Q: What surface does this minibinder cover? Its target is a tetratricopeptide repeat protein from Streptomyces, possibly a single domain of it.

Target: MAGDEAGAATAQTEVLADKLRVLGPDHPDTLLGRNNLAHWRGEAGDAAGAATAFAELLADQLRVLGPDHPDTLVTRYYLTYWRGQADGASGGVR

Starting binder: SRKKFKDLSPEEQERIKREFVELFREVAKDPAKMRAVVPAALRRMISVHPGIPPEDYSVHHMALAAVLVEYVRKFKVKLTPELREFVRRVEAAL

Backbone model:
């Protein structure tokens, strides 16, 4: 049952909105909130949405933190993971 | 899926883990980067799964955790007490 994952994604959305308002889009805690939301969206069954969110996060981390920052590197791994899940989760015979 | 990583055959476990090994392949050529990336990835796993023990992770998240634990040993990664306890918990769940 995906209820806990969807509930976690909803809660992370609310927390992220607060972080964006109080701390701004480039603050490390805001970036972590985006990571957590993207992850829980994927766990709730939205792998394509998770992949899109990690791609957007990666672009910002490259700008803010640089390509060699550990958080930037880890986001590359989650992006690839969720893209793979989205390809498999499509269920397409194509 | 309700299947746990530990319930998969060893061959199936290795196949899924190889997906993550391939993701780390380029970075693994640089041990100094791996020593930064592995702790960052472990911290992110803890952050995303607050209050969820490793034995409740999805098959693919447990596979990632298993790969990271192997990399702690391979690259002689220094761990904080929190990360050491998390690694111990992952090992017990494998």
């Amino acid at each position: 049952m995906a209820g806990d994952e969807a509930g976690a994604a909803t809660a992370q959305t609310e927390v992220l909105a607060d972080k964006l308002r109080v701390l701004g889009p480039d603050h490390p805690d805001t970036l972590l909130g985006r990571n957590n939301l993207a992850h829980w969206r994927g766990e709730a069954g939205d792998a394509a949405g998770a992949a899109t969110a990690f791609a957007e996060l990666l672009a910002d981390q490259l700008r803010v933190l640089g390509p060699d920052h550990p958080d930037t590197l880890v986001t590359r791994y989650y992006l690839t993971y969720w893209r793979g899940q989205a390809d498999g989760a499509s269920g397409g015979v194509r | 899926s309700r299947k746990k990583f530990k319930d998969l055959s060893p061959e199936e476990q290795e196949r899924i883990k190889r997906e993550f090994v391939e993701l780390f392949r380029e970075v693994a050529k640089d041990p100094a980067k791996m020593r930064a990336v592995v702790p960052a990835a472990l911290r992110r796993m803890i952050s995303v799964h607050p209050g969820i023990p490793p034995e409740d992770y999805s098959v693919h998240h447990m596979a990632l955790a298993a790969v990271l634990v192997e990399y702690v040993r391979k690259f002689k990664v220094k761990l904080t007490p929190e990360l050491r306890e998390f690694v111990r918990r992952v090992e017990a769940a494998l």

A: It covers a mostly helical face, where the target offers aromatic Trp40, Tyr77 and Tyr81, nonpolar Pro70, Leu73 and Val74, polar Asn35, Asn36 and His39, and acidic Asp68 and Asp71. All structures and binding outcomes here are computed predictions, not measurements.

Q: Do the binder changes His49→Thr and His60→Gln hurt or help binding?

A: Neither, by prediction. Thr49, in a loop, only grazes target Trp40, but binder Pro50 now rests on that ring and may compensate. Gln60, in helix 3, lies against target Tyr81 as histidine does.

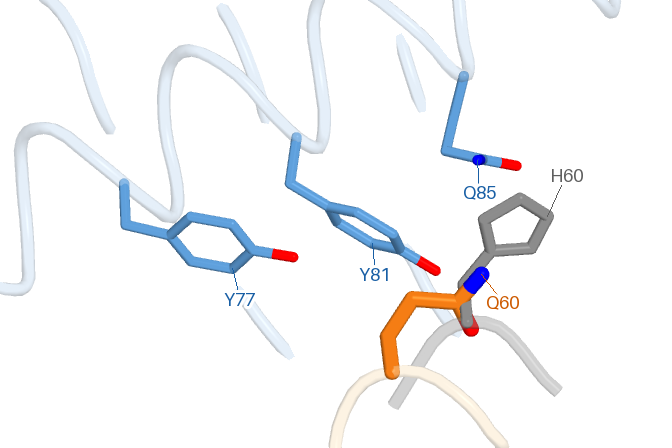
His60→Gln near target Tyr77, Tyr81 and Gln85, with the old side chain gray, the new one orange and target residues blue. Dashes in these pictures mark polar contacts in a single prediction; the description keeps to bonds found in a majority of the models.

Q: Does the variant with Ala36→Trp and Val48→Met bind more tightly than the baseline, the best design so far?

A: No, predicted binding is essentially unchanged. On helix 2, Trp36 reaches target His69 and Pro70, while Met48 adds target Asn36 and Tyr78 to valine's contacts. The larger side chains fit without evident benefit.

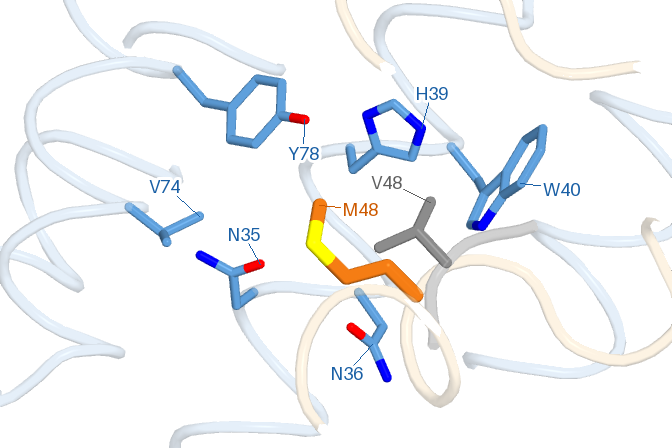
Val48→Met among target Asn36, His39, Trp40 and Tyr78.

Q: Does Ser47→Asn leave the target bound more firmly?

A: No, just as firmly in the model. This helix 2 position gives up its hydrogen bond to target Asn36, and binder Val48 loses its backbone hydrogen bond with target Trp40. Binder His60 gains contact with target Tyr77, perhaps offsetting the losses.

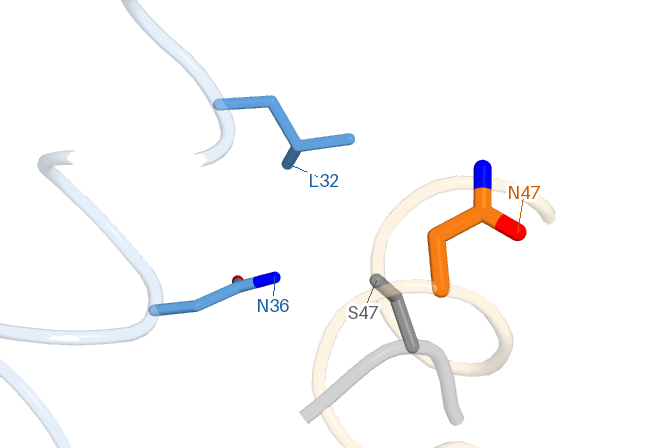
Ser47→Asn beside target Leu32 and Asn36.

Q: Do Phe20→Tyr and Leu23→Arg undermine what the baseline does well?

A: Yes, they are predicted to undermine it, and the binder cannot be placed reliably. In the baseline's helix 1, Phe20 has no steady partner, while Leu23 rests on target Tyr77. A charge may suit that spot poorly, though neither change is tested alone.

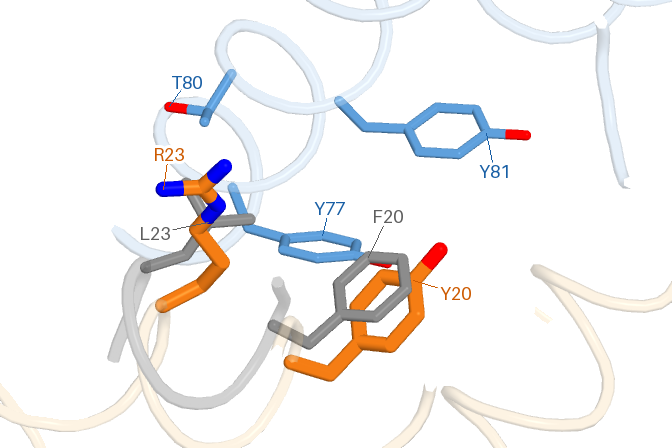
Leu23→Arg and Phe20→Tyr near target Tyr77, Thr80 and Tyr81.

Q: Would Arg44→Met be expected to raise or lower binding?

A: Neither; binding is expected to stay level. Arg44, in helix 2, forms a salt bridge with target Asp71 and hydrogen bonds to target Asn35 and Thr75. Methionine instead nestles against target Leu32, Asn35, Val74 and Tyr78, suggesting that packing can replace that polar network.

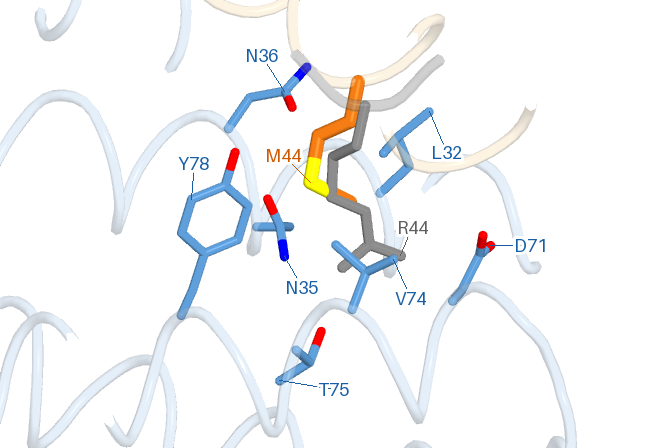
Arg44→Met among target Leu32, Asn35, Asp71, Val74 and Tyr78.

Q: Do Phe24→Trp and Ala36→Leu make this a weaker binder?

A: Not weaker, just equivalent in the prediction. Neither ring at position 24 in helix 1 steadily touches the target, and Leu36 only brushes target Pro70. Binder Val48 and Ile52 lose contacts with target Trp40 at no apparent cost.

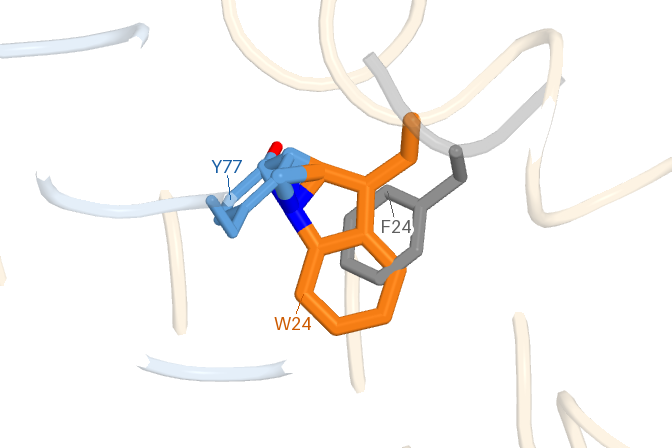
Phe24→Trp near target Tyr77.

Q: Say whether Leu23→Ala, Phe24→Met, Val48→Lys and Ile52→Val hurt or help.

A: They hurt predicted binding, and no dependable pose emerges. The changes shorten the side chains that meet target Tyr77 and Trp40 from positions 23 and 52, and put a charge where Val48 meets target His39. Any of these could contribute.

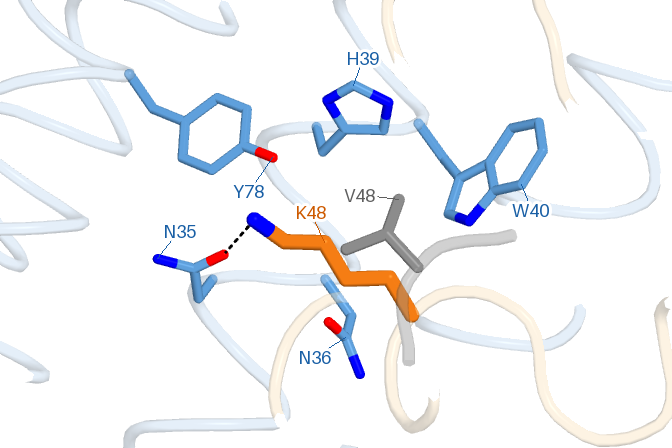
Val48→Lys near target Asn36, His39, Trp40 and Tyr78.

Q: Does the variant with Phe20→His and Met45→Phe bind more tightly?

A: Yes, far more tightly by prediction, and it becomes the baseline. Neither original residue has a steady target contact. His20 now hydrogen-bonds to target Tyr77 and lies against target Tyr81, which binder Leu23 also reaches. Phe45, in helix 2, only skims target Tyr78. A polar ring plausibly suits tyrosines, which offer both a hydroxyl and a flat face, but the gain belongs to the pair of changes.

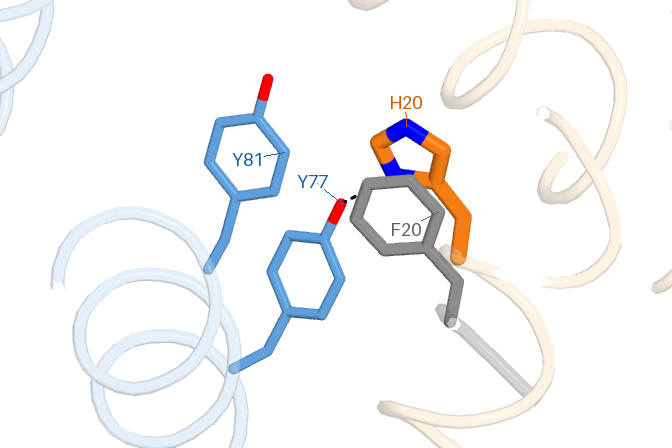
Phe20→His beside target Tyr77 and Tyr81.

Q: Is the target held more firmly with Val27→Ala and Ser47→Asp?

A: No, far less firmly in the model. Ala27, in helix 1, hardly reaches target Leu73, where valine sits snugly. Asp47 loses serine's hydrogen bond to target Asn36, and binder Arg44 lets go of target Asn35. Since Asn47 loses the same bond harmlessly, the new charge or the lost packing seems a likelier cause.

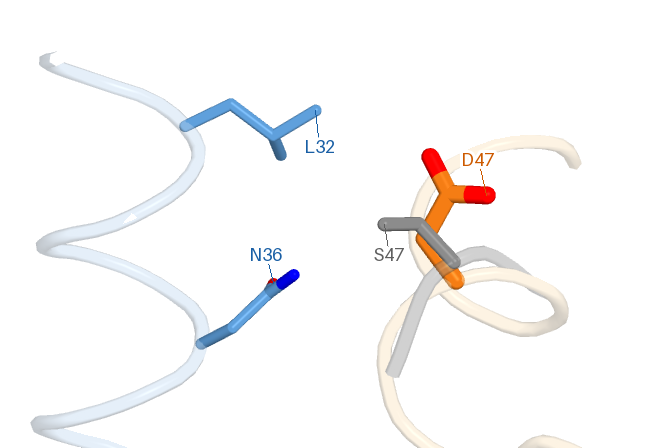
Ser47→Asp beside target Leu32 and Asn36.

Q: Do His20→Arg, Arg44→Asp, Phe45→Met and His61→Thr undermine the baseline?

A: No, they are predicted to build on it, and all are carried forward. Arg20 lies against target Tyr77 and Tyr81 without histidine's hydrogen bond. Asp44 gives up the salt bridge to target Asp71 but hydrogen-bonds to target Asn35 and His39, both plausible donors for a carboxylate. The restored Met45 remains marginal. Thr61, in helix 3, keeps a hydrogen bond to target Glu43 while leaving target His39 and Trp40. That may free the histidine for binder Asp44, though no change is isolated.

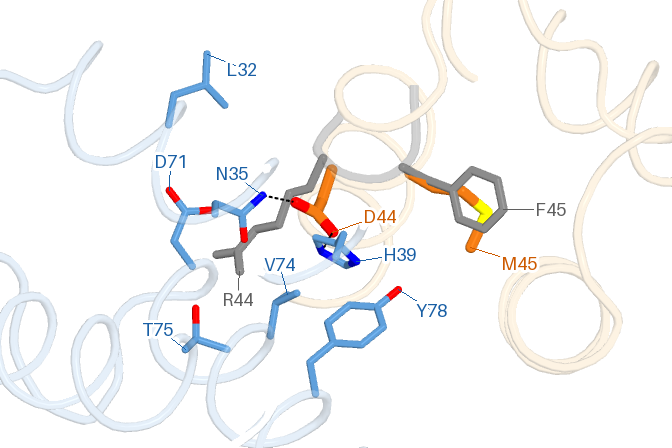
Arg44→Asp and Phe45→Met among target Asn35, His39, Asp71 and Tyr78.

Q: Would Leu23→Phe, Ala36→Met, Ser58→Tyr and Leu64→Phe raise or lower binding?

A: The expectation is that they lower it sharply. Phe23 loses leucine's contact with target Tyr81, and Tyr58, in a loop, hydrogen-bonds to target Glu5 instead of Glu43. Met36 and Phe64 keep their predecessors' partners, but binder Val27 and Lys33 lose packing against target Leu73 and Asp68. The added bulk may spoil the fit.

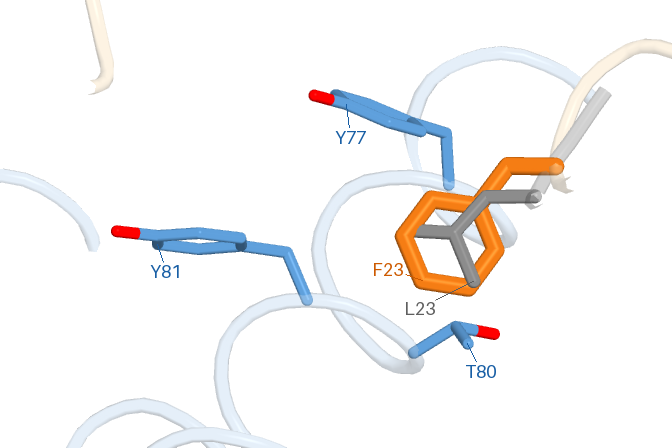
Leu23→Phe near target Tyr77, Thr80 and Tyr81.

Q: Is the binder weaker with Ala36→Ser, Val37→Ala, Ala41→Glu and Leu64→Glu?

A: Yes, much weaker by prediction, with no trustworthy pose. In the baseline, the helix 2 residues face target Pro70, Leu73 and Val74, while Leu64 in helix 3 rests on target Tyr77 and Tyr78. Smaller or more polar side chains probably match these largely nonpolar surfaces poorly.

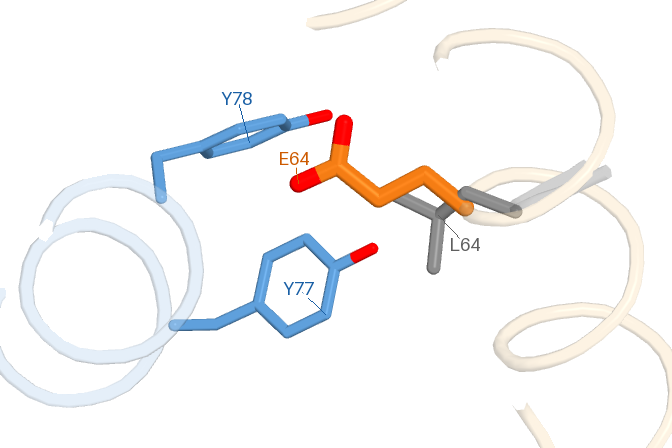
Leu64→Glu near target Tyr77 and Tyr78, with the variant laid onto the baseline's pose.

Q: Do Arg20→Val, Asp44→Asn, Val48→Asp and Thr61→Ile hurt or help?

A: They hurt modeled binding badly, and the binder shifts. Val20 keeps target Tyr77 but not Tyr81. Asn44 bonds to target Asp71 instead of Asn35 and His39, Asp48 leaves target His39 and Trp40 for Tyr78, and Ile61 has no hydroxyl for target Glu43. The blame cannot be apportioned.

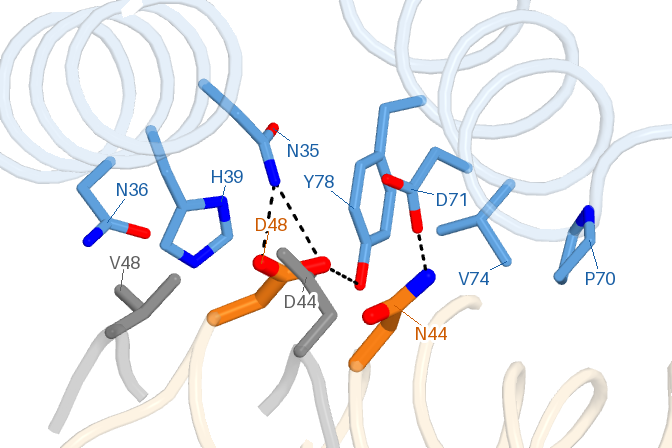
Val48→Asp and Asp44→Asn among target Asn35, His39, Trp40, Asp71 and Tyr78.

Q: Does the Phe24→Leu variant bind more tightly?

A: Yes, it is predicted to, and it becomes the baseline. Phe24 touches target Tyr77 by this stage, and leucine keeps that contact. Binder Val27 moves from target Leu73 to Arg76 and Tyr77, while binder Val59 gains target Arg94. The smaller side chain may let helix 1 settle better around the tyrosine.

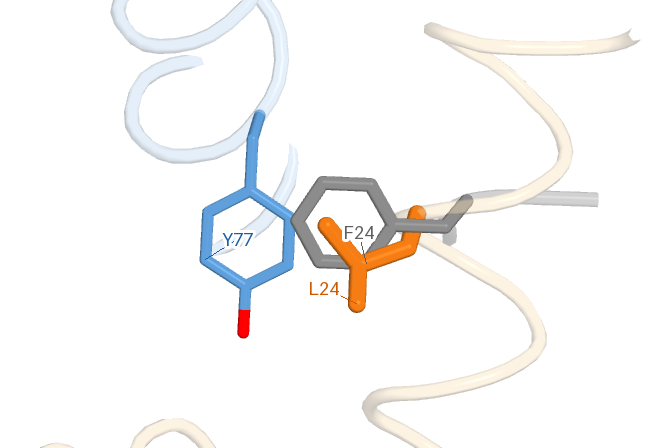
Phe24→Leu beside target Tyr77.

Q: Do Arg2→Ile, Glu19→Gly, Ala40→Val and Asp56→Asn leave the target bound more firmly?

A: No, less firmly by prediction. Loop positions 2 and 56 lose only glancing contacts. Val40, in helix 2, meets target Val74 instead of Pro70, and binder Asp44 trades its bonds to target Asn35 and His39 for Tyr78. Position 19 has no steady partner either way, though glycine could destabilize helix 1.

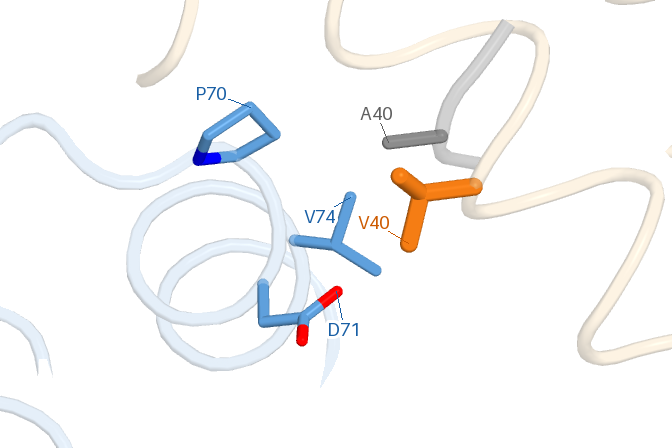
Ala40→Val near target Pro70, Asp71 and Val74.

Q: Do Arg2→His, Leu23→Met, Ala40→Glu and Leu64→Thr undermine the baseline?

A: Yes, severely in the model. The binder takes a different pose, where none of these positions steadily touches the target. Replacing both leucines on target Tyr77 while putting a charge by target Pro70 may remove the original pose's support.

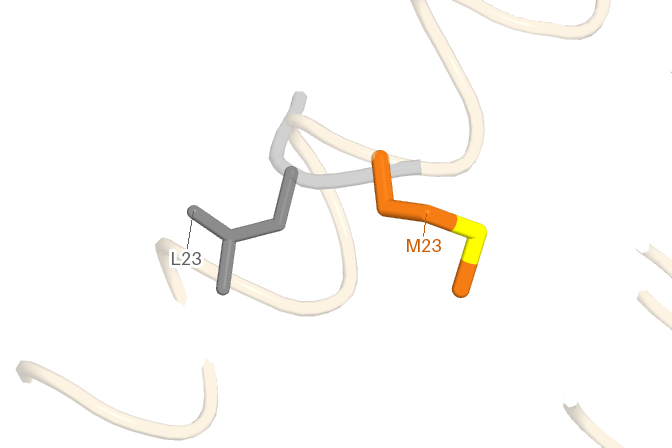
Leu23→Met, with the old binder laid onto the new pose and no target residue close enough to draw.

Q: Would Glu19→Arg, Leu23→Ala, His60→Asp and Leu64→Lys raise or lower binding?

A: Lower it, the prediction says, and the pose shifts. Arg19 gains target Tyr81 and Gln85, and Ala23 keeps leucine's partners. However, Asp60 loses histidine's hold on target Glu43, Tyr81 and Trp82, perhaps repelled by the glutamate. Lys64 hydrogen-bonds to target Tyr78 but leaves Tyr77.

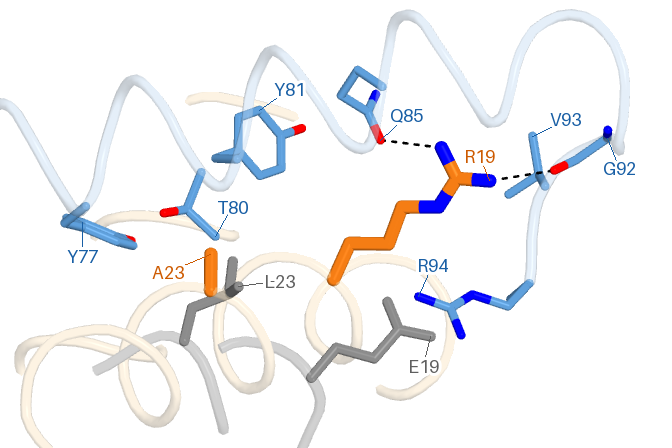
Leu23→Ala and Glu19→Arg near target Tyr77, Thr80, Tyr81 and Gln85.

Q: Do Lys33→Arg, Ile52→Val, Asp56→Ser and Ser58→Thr make a weaker binder?

A: Yes, far weaker as computed, and differently posed. Position 33 in helix 2 loses its salt bridge to target Asp68, while loop positions 52, 56 and 58 part from target Trp40, Met1 and Glu43. The contacts do not explain why mostly conservative changes move the binder so much.

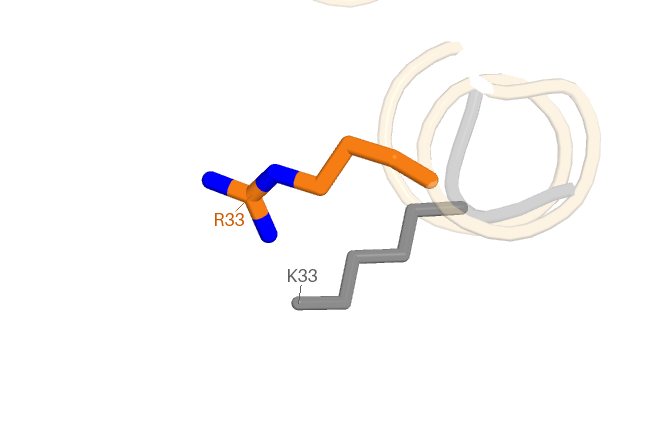
Lys33→Arg, with the old binder laid onto the new pose and no target residue near enough to show.

Q: Say whether Arg2→Trp, Val37→Leu, Ser47→Leu and Val59→Asn hurt or help.

A: They hurt predicted binding greatly. In the baseline, Val37 rests on target Leu73 and Val59, in helix 3, on target Arg94, while Arg2 and Ser47 make only faint contacts. Crowding or lost packing is possible, but this trial yields no reliable pose to show the cause.

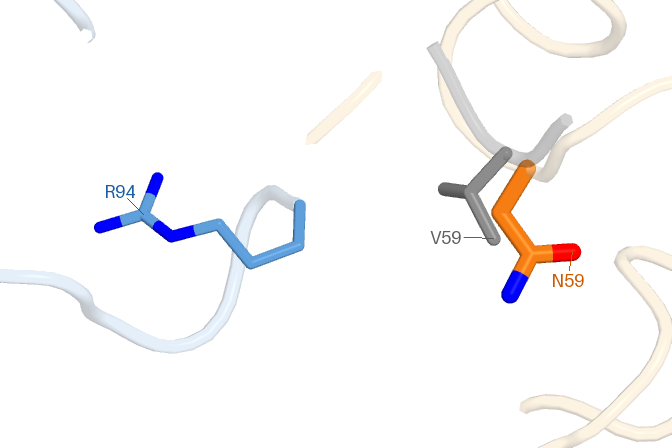
Val59→Asn near target Arg94, with the variant laid onto the baseline's pose.

Q: Which design is best overall?

A: The one carrying Phe20→Arg, Phe24→Leu, Arg44→Asp and His61→Thr. It is predicted to bind far better than the start, with a confidently modeled interface.

Final binder: SRKKFKDLSPEEQERIKRERVELLREVAKDPAKMRAVVPAALRDMISVHPGIPPEDYSVHTMALAAVLVEYVRKFKVKLTPELREFVRRVEAAL

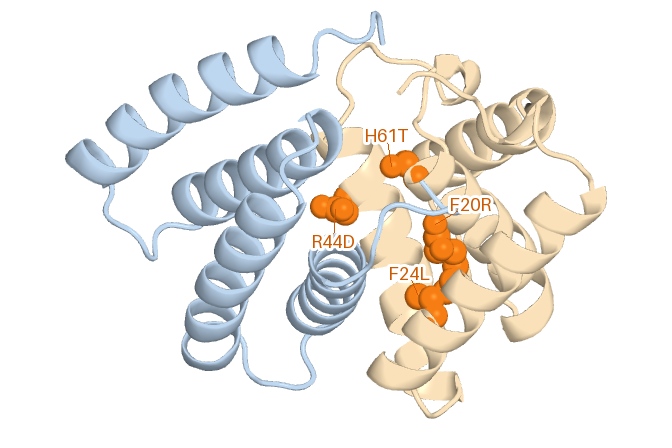
The final complex, with the target pale blue, the binder pale orange and side chains that differ from the start as orange spheres.

Q: What does this target want from a binder?

A: The predictions favor aliphatic side chains around target Tyr77, supplied by binder Leu23, Leu24, Val27 and Leu64, with histidine or arginine at binder position 20 in the improved designs. Small nonpolar binder residues Ala36, Val37 and Ala40 cover target Pro70 and Leu73, while binder Val48, His49 and Ile52 gather around target Trp40.

They also favor matched polar partners: binder Lys33 for target Asp68, binder Asp44 for target Asn35 and His39, and hydrogen-bond donors at binder positions 58, 60 and 61 for target Glu43. Binder position 44 has some latitude, since methionine matches arginine in the starting design.

The predictions argue against replacing binder Leu23 or Leu64, adding bulk at several packed sites at once, or putting charges at binder positions 40, 41, 47 and 48. Those warnings all come from combined changes, so each is tentative for any single position.